# A nanobody interface on a negative regulator of competence

The site poses a mixed chemical problem. Nonpolar side chains from helices and strands lie close to acidic residues, so a binder must cover hydrophobic surface without stranding polar groups away from water. The target is the Lactonifactor negative regulator of genetic competence, sporulation and motility, or possibly one domain of it, and the binder is a nanobody.

Target: MKVEKINDSQFLWSLDKNDFVENQLKLQDFLLGTTKVQTLFQRALEMAEEDFQFQVEGYLLYCQLTEMSEEKVSFAITKKKQLAENQQLPENIIEPGQDLFLLYRFESLDDVIHASRILNGRVQVVNSLYQVDNQYYILADPDTDNEQQMNTCGIVWTEFAPLKAISRAQKAYMEEHHDCIIAEHAMETLAKL

Starting design: QVQLVESGGGLVQAGGSLRLSCAASGSISSINSMGWYRQAPGKQRELVAVISSDGDTDYADSVEGRSTISSDNAKNTVYLQLSSLKPEDTAVYYCNALEVINRPRGEWVVYWGQGTQVTVSS

Predicted complex (target, then binder):
């Protein structure tokens, strides 16, 4: 596994297929934050402290999943000063999880249809299908109120498509500049075909 | 916000035992796991033990067979029992807690305590 400095408050933590085999990891382990993932996270912190003096004592750390596929999993790790009382966060600090949407890149429409049939159209998460050039994208708006449904969808979608987290601005760009083939209920719609 | 408070550190003779406690307080909604780490003088911080919300545990090789991590969910407290203590177990012991904020997006928050000193004398 690998650590790369982003800035003084953030680093990138990356695991590859060899890490998955050596540690007997499934992609869902990263979504659930299992004991195995926490142990590897501590090693990543030690590597970051050693390689670029990333000090963590007394700081709050945010671990944000940024990429997930069968080949690679990546996290952005952000340190924030612990709030002692009702202190407000600095305005210029990067806020983990704010306005993040999930983008799944499928190689073909057949793969999207296959995923929809596995889910049997029982998807309550807002999911839209876009075509950009010769590739197909499922854009998901995560729903924290339906965690189980999100986990089921994520497991199925990552079998076919690498995941990338995008900002609200990137989402707006996609909505403005690319063809939305099926809005909001793509999985359900495709399963009825 | 989650706050973590460690207790139970102190001076103990080699071969002795010690029980460390970590109490979590504040707005606790979905703590996924809690763990114990230690940092000896001049060394890197290392994992000691982790317990997940489903009861799975993991131990560092250096303390396996000499330590037990357990939880009391009613008190939001995690315990680390150390036995057969050696001078090389002397360190500041930190607890942490992982809270999953947005499970579908894989967003976590890690809280750290301020640490409790354990000193093992010969």

All structures and binding changes are computed predictions, not measurements. Numbering runs sequentially along each chain and follows no antibody scheme. Each round makes replacements in the working design, the best binder so far, and is compared with it.

## CDR3 and the hydrophobic patch

Round 1 combines Val50→Gln + Trp108→Leu, which would probably compromise binding severely. No reliable pose emerges. Beforehand, Val50 in CDR2 touches target Thr35, while Trp108 in CDR3 covers target Gly33, Val37, Cys63 and Phe75 and pairs its backbone with Cys63. Leucine may be too small for this patch, although the two effects cannot be separated.

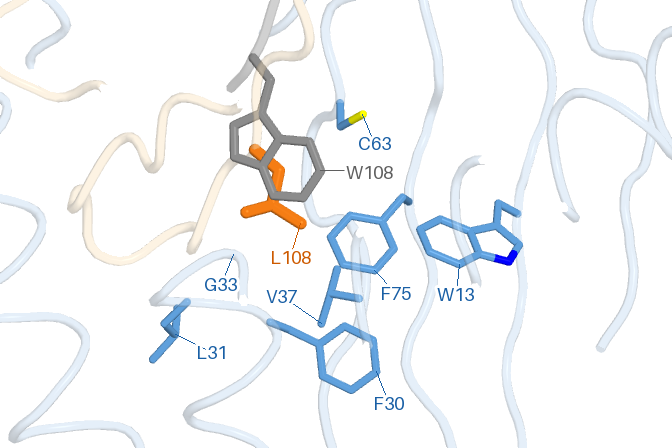
Trp108→Leu near target Val37, Cys63 and Phe75, with the old side chain gray, the new one orange and target residues blue. Each close-up shows one of several predicted models, with close polar atoms joined by dashes; the discussion ignores those that don't recur across predictions.

In round 2, calculations indicate that Arg105→Asn + Gly106→Val is neutral toward complex formation. Asparagine stays against target Leu100 and Leu102 but lacks arginine's hydrogen bonds to the target backbone. Valine reaches target Leu31 and gives up glycine's backbone bond to Leu65. New packing may offset lost bonds.

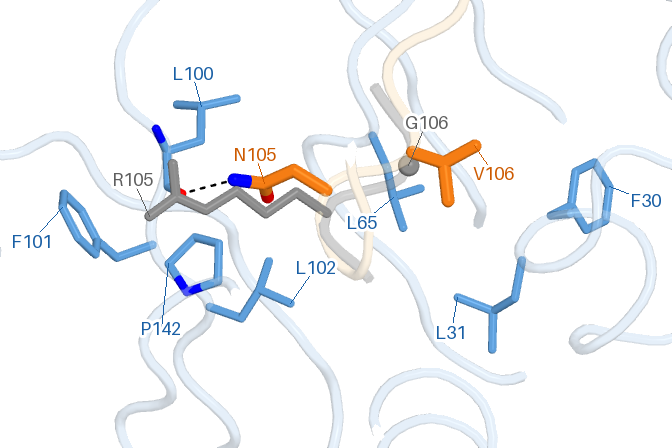
Arg105→Asn + Gly106→Val near target Leu31, Leu65, Leu100 and Leu102.

## CDR1, CDR2 and the base of CDR3

Round 3 tests Ser33→His in CDR1, and predicted binding stays put. A hydrogen bond to target Gln38 becomes a packing contact, and binder Asn32 loses its bonds to the target backbone. Gains elsewhere, including a salt bridge from binder Arg45 to target Glu49, may compensate.

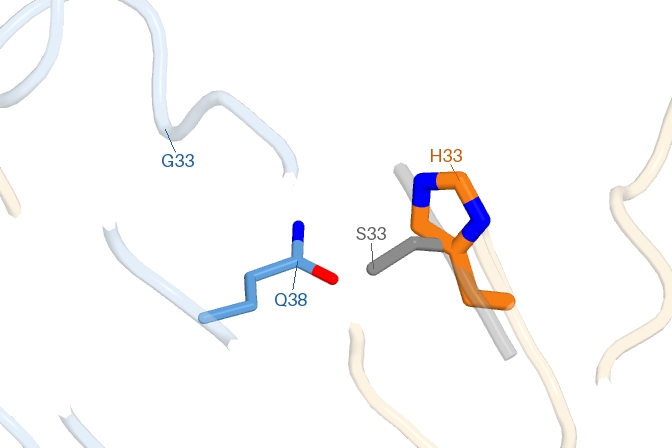
Ser33→His beside target Gly33 and Gln38.

Tyr111→Phe, in round 4, is likely a wash. Either ring rests on target Leu60, suggesting that the hydroxyl contributes little.

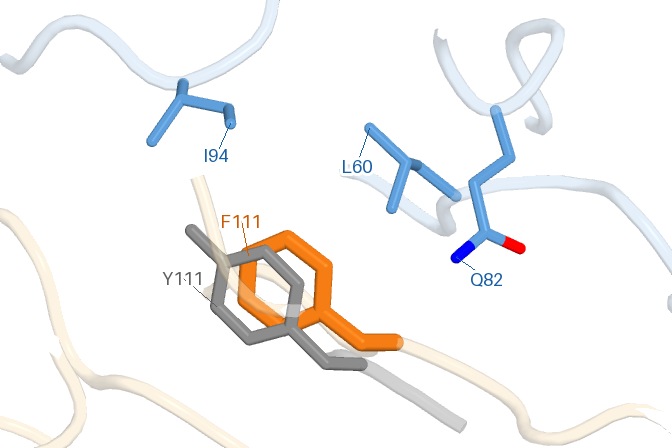
Tyr111→Phe with target Leu60, Gln82 and Ile94.

After Ser52→Val in round 5, the binder is predicted to hold about as tightly as the working design. Valine packs against target Thr35, which serine only grazes, but binder Val50 loses that same partner. One contact apparently substitutes for another.

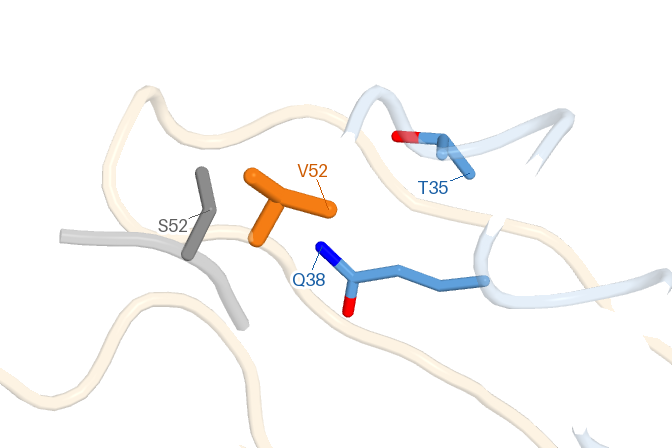
Ser52→Val near target Thr35 and Gln38.

Round 6 introduces Val110→Phe, which would probably improve binding. The backbone bond to target Leu61 persists, and packing extends from target Phe41 to Leu45 and Leu61. The larger ring plausibly buries more of this nonpolar surface between helix and strand. Phe110 enters the working design.

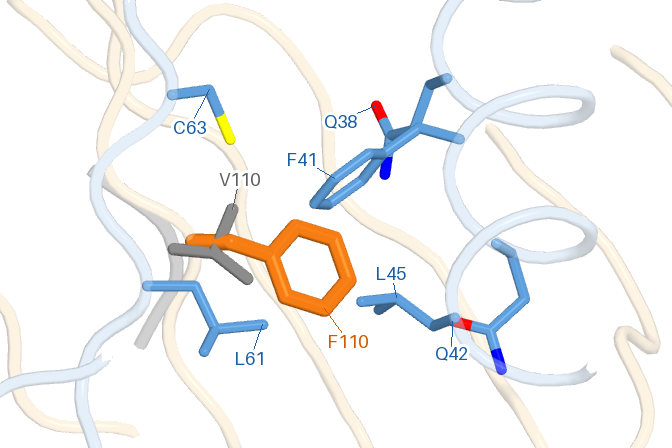
Val110→Phe among target Phe41, Leu45 and Leu61.

In round 7, calculations indicate that Asn32→Arg disfavors complex formation. Asparagine bonds to the backbone of target Leu32 and Gly33, whereas arginine retains only Leu32, and binder Arg103 loses its own bond there. A short amide seems better suited to this stretch of backbone, and Asn32 stays.

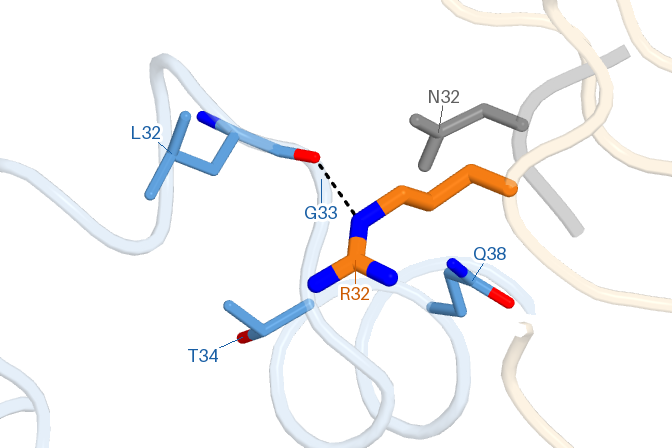
Asn32→Arg beside target Leu32 and Gly33.

## The tip of CDR3

Round 8 tests Glu107→Asn, and predicted binding goes down. Glutamate makes only faint contact, while asparagine packs against target Gln64 and bonds to the backbone of Leu65. Binder Gly106, however, loses its backbone bond to Leu65. The new bond may merely displace a better one, but the contacts do not fully explain the decline.

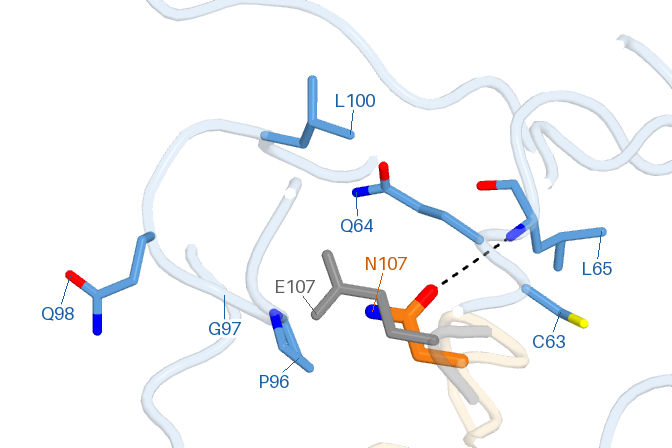
Glu107→Asn near target Cys63, Gln64 and Leu65.

Pro104→Lys, in round 9, is likely an improvement. Proline rests on target Pro142 and Met150. Lysine instead touches target Asp99, forms a salt bridge with Asp141 and pairs its backbone with Leu100, despite the like charge of target Arg168 nearby. Both the positive charge and the backbone NH, which proline lacks, could help. Lys104 is carried forward.

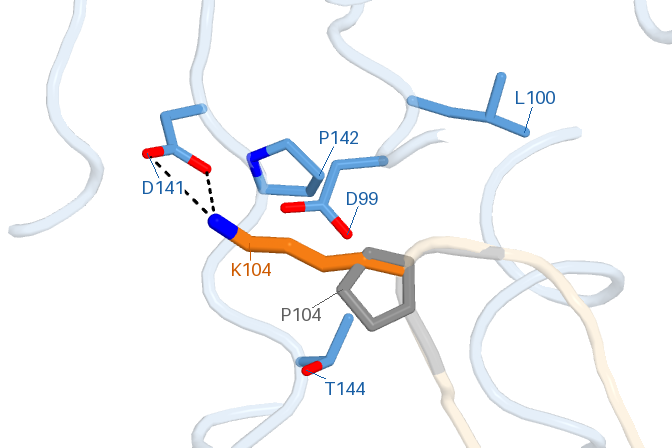
Pro104→Lys near target Asp99, Leu100 and Asp141, with the old binder laid onto the new pose.

After Arg105→Lys + Glu107→Val in round 10, the binder is expected to hold more loosely than the working design. Lysine keeps the contact with target Gly97 but not arginine's salt bridge to Asp99. Glu107, which now bonds to target Tyr62, gives way to a valine that scarcely reaches the target. Binder Lys104 also loses its backbone pairing. A weakened polar network is a plausible cause, with neither replacement isolated.

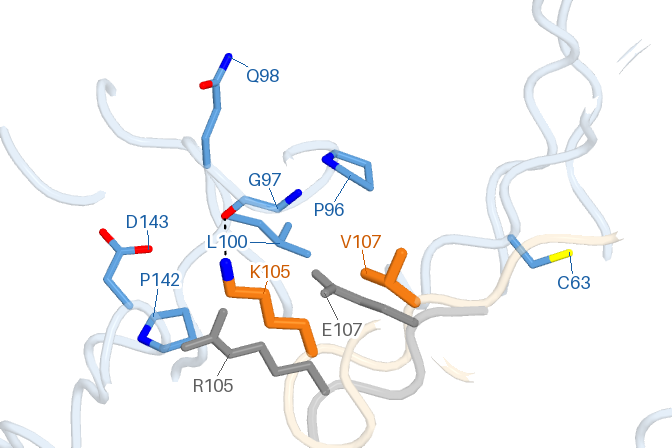
Arg105→Lys + Glu107→Val near target Cys63, Gly97 and Gln98, with the old binder laid onto the new pose.

## The hydrophobic patch and its borders

Round 11 combines Asp58→Glu + Trp108→Glu, which would probably compromise binding severely. The complex cannot be modelled with confidence. In the working design, binder Asp58 bonds to target Thr39 and Trp108 covers the patch around target Phe75. Burying a carboxylate there should be costly, though the CDR2 replacement may also contribute.

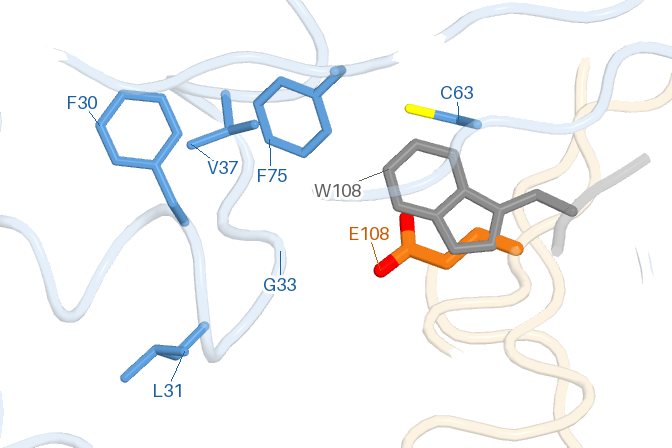
Trp108→Glu near target Val37, Cys63 and Phe75.

In round 12, calculations indicate that Trp108→Tyr + Phe110→Val is neutral toward complex formation. Tyrosine preserves the backbone pairing with target Cys63 and the packing on Phe75, and trades contacts with Gly33 and Val37 for a bond to the Leu31 backbone. Valine still touches target Phe41 and pairs with Leu61. Set beside the leucine and glutamate variants, this suggests that position 108 needs an aromatic ring. The working design keeps Trp108 and Phe110.

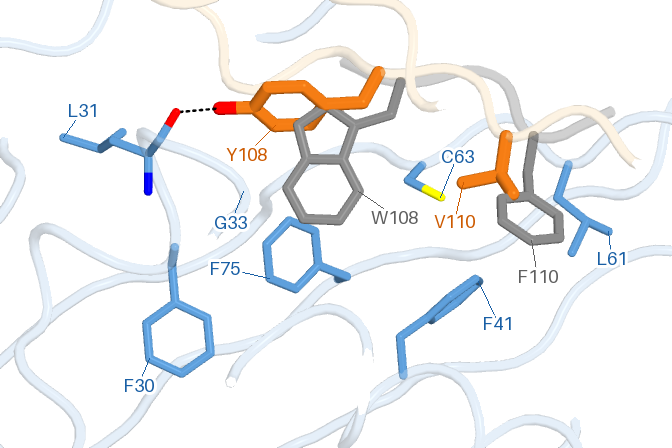
Trp108→Tyr + Phe110→Val with target Leu31, Phe41, Leu61, Cys63 and Phe75.

Round 13 tests Leu98→Tyr + Gly106→Leu, and predicted binding goes up. Where Leu98 touches target Gln38, tyrosine packs against Phe30, Leu32, Gly33 and Val37 and bonds to the Phe30 backbone. Leu106 loses glycine's backbone bond but nestles among target Phe30, Leu31, Leu65 and Phe75, reaching further than the valine of round 2. Fuller hydrophobic burial probably explains the gain, which belongs to the pair. Both are retained.

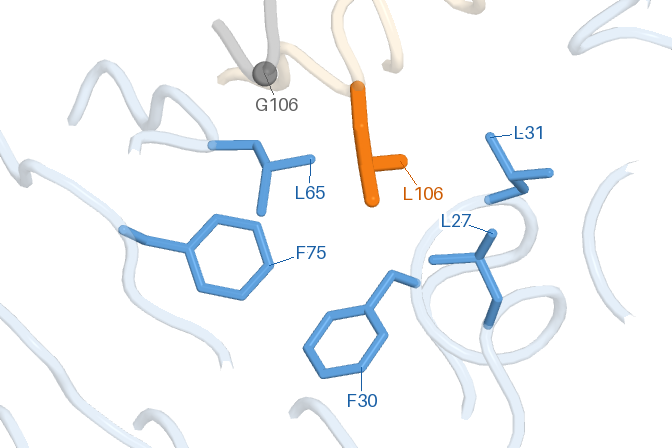
Gly106→Leu among target Phe30, Leu31, Leu65 and Phe75.

Lys104→Thr, in round 14, is likely a wash. Threonine abandons the salt bridge to target Asp141 and only brushes Met150. It also removes the like charge near target Arg168, and binder Leu106 gains a backbone bond to target Leu65. The salt bridge thus appears dispensable, so the gain in round 9 may owe more to removing proline. Lys104 stays.

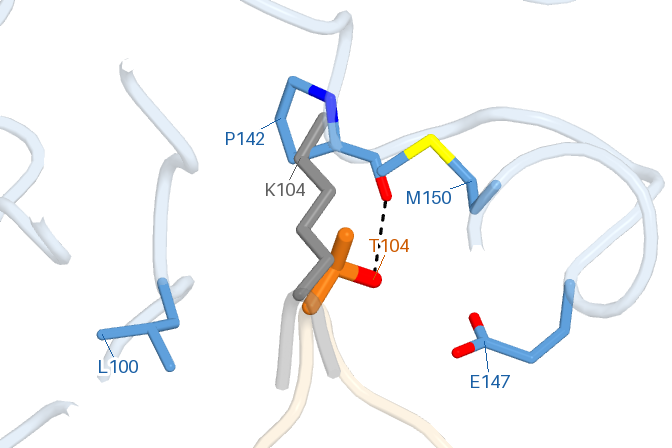
Lys104→Thr near target Pro142, Glu147 and Met150, with the old binder laid onto the new pose.

After Ser33→His + Leu106→Trp in round 15, the binder is predicted to hold far more loosely than the working design. Tryptophan reaches target Leu27 and Met68 but leaves Phe75. Histidine loses serine's bond to target Gln38, and binder Tyr37 loses its bonds to Gln38 and Gln42. Because His33 is neutral in round 3, an oversized tryptophan is the likelier cause, although the background has since changed.

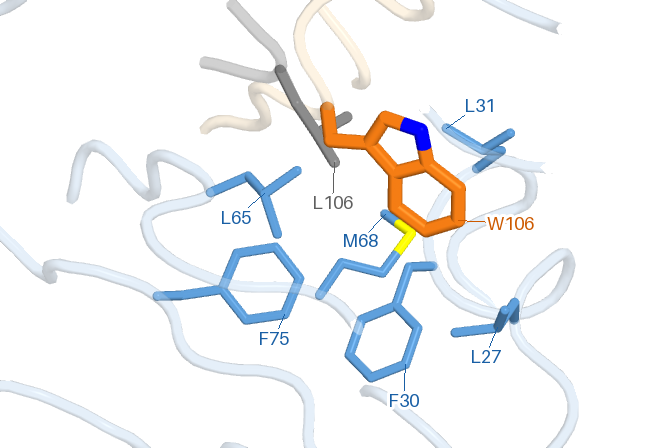
Leu106→Trp among target Leu27, Phe30, Leu31, Met68 and Phe75.

Round 16 combines Ser53→Asn + Phe110→Val, which would probably improve binding. Neither serine nor asparagine at position 53 makes a lasting target contact, and valine matches phenylalanine in touching target Phe41 and pairing with Leu61. Binder Gln44 and Arg45 gain hydrogen bonds to target Glu46 and Gln42, respectively, but contacts at the replaced sites do not explain the result. Both replacements are kept, so the advantage of Phe110 in round 6 seems to depend on context.

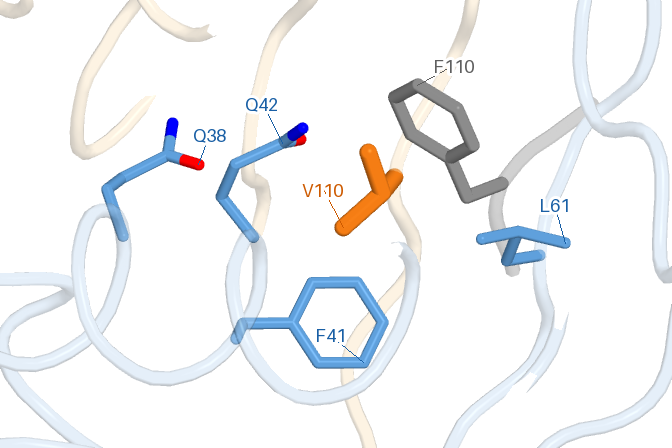
Phe110→Val near target Phe41 and Leu61.

## The whole interface

The round 16 design is the best overall, with a confidently modelled interface and far better predicted binding than the start. Its net replacements are Ser53→Asn + Leu98→Tyr + Pro104→Lys + Gly106→Leu.

Final design: QVQLVESGGGLVQAGGSLRLSCAASGSISSINSMGWYRQAPGKQRELVAVISNDGDTDYADSVEGRSTISSDNAKNTVYLQLSSLKPEDTAVYYCNAYEVINRKRLEWVVYWGQGTQVTVSS

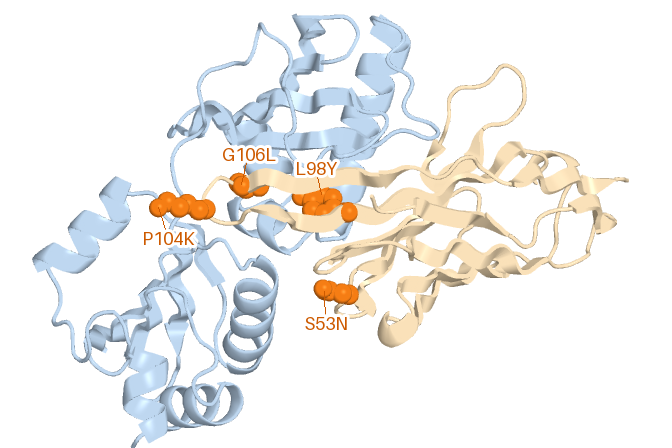
The final complex, with the target pale blue, the binder pale orange and side chains that differ from the start as orange spheres.

The predictions favor a CDR3 that pairs its backbone with target Leu61, Cys63 and Leu65 while covering the hydrophobic surface around Phe30, Leu31 and Phe75. On the binder, this means an aromatic residue at 108, leucine at 106 together with tyrosine at 98, and valine or phenylalanine at 110. Around that core, they favor Asn32 in CDR1, lysine or threonine at 104, and Arg105 with Glu107 facing target Asp99 and Tyr62. Binder positions 52 and 111 tolerate the modest changes tested.

The predictions argue against arginine at binder position 32, proline at 104 and asparagine at 107. On the less direct evidence of paired replacements, they also disfavor leucine or glutamate at 108, tryptophan at 106, and Lys105 combined with Val107.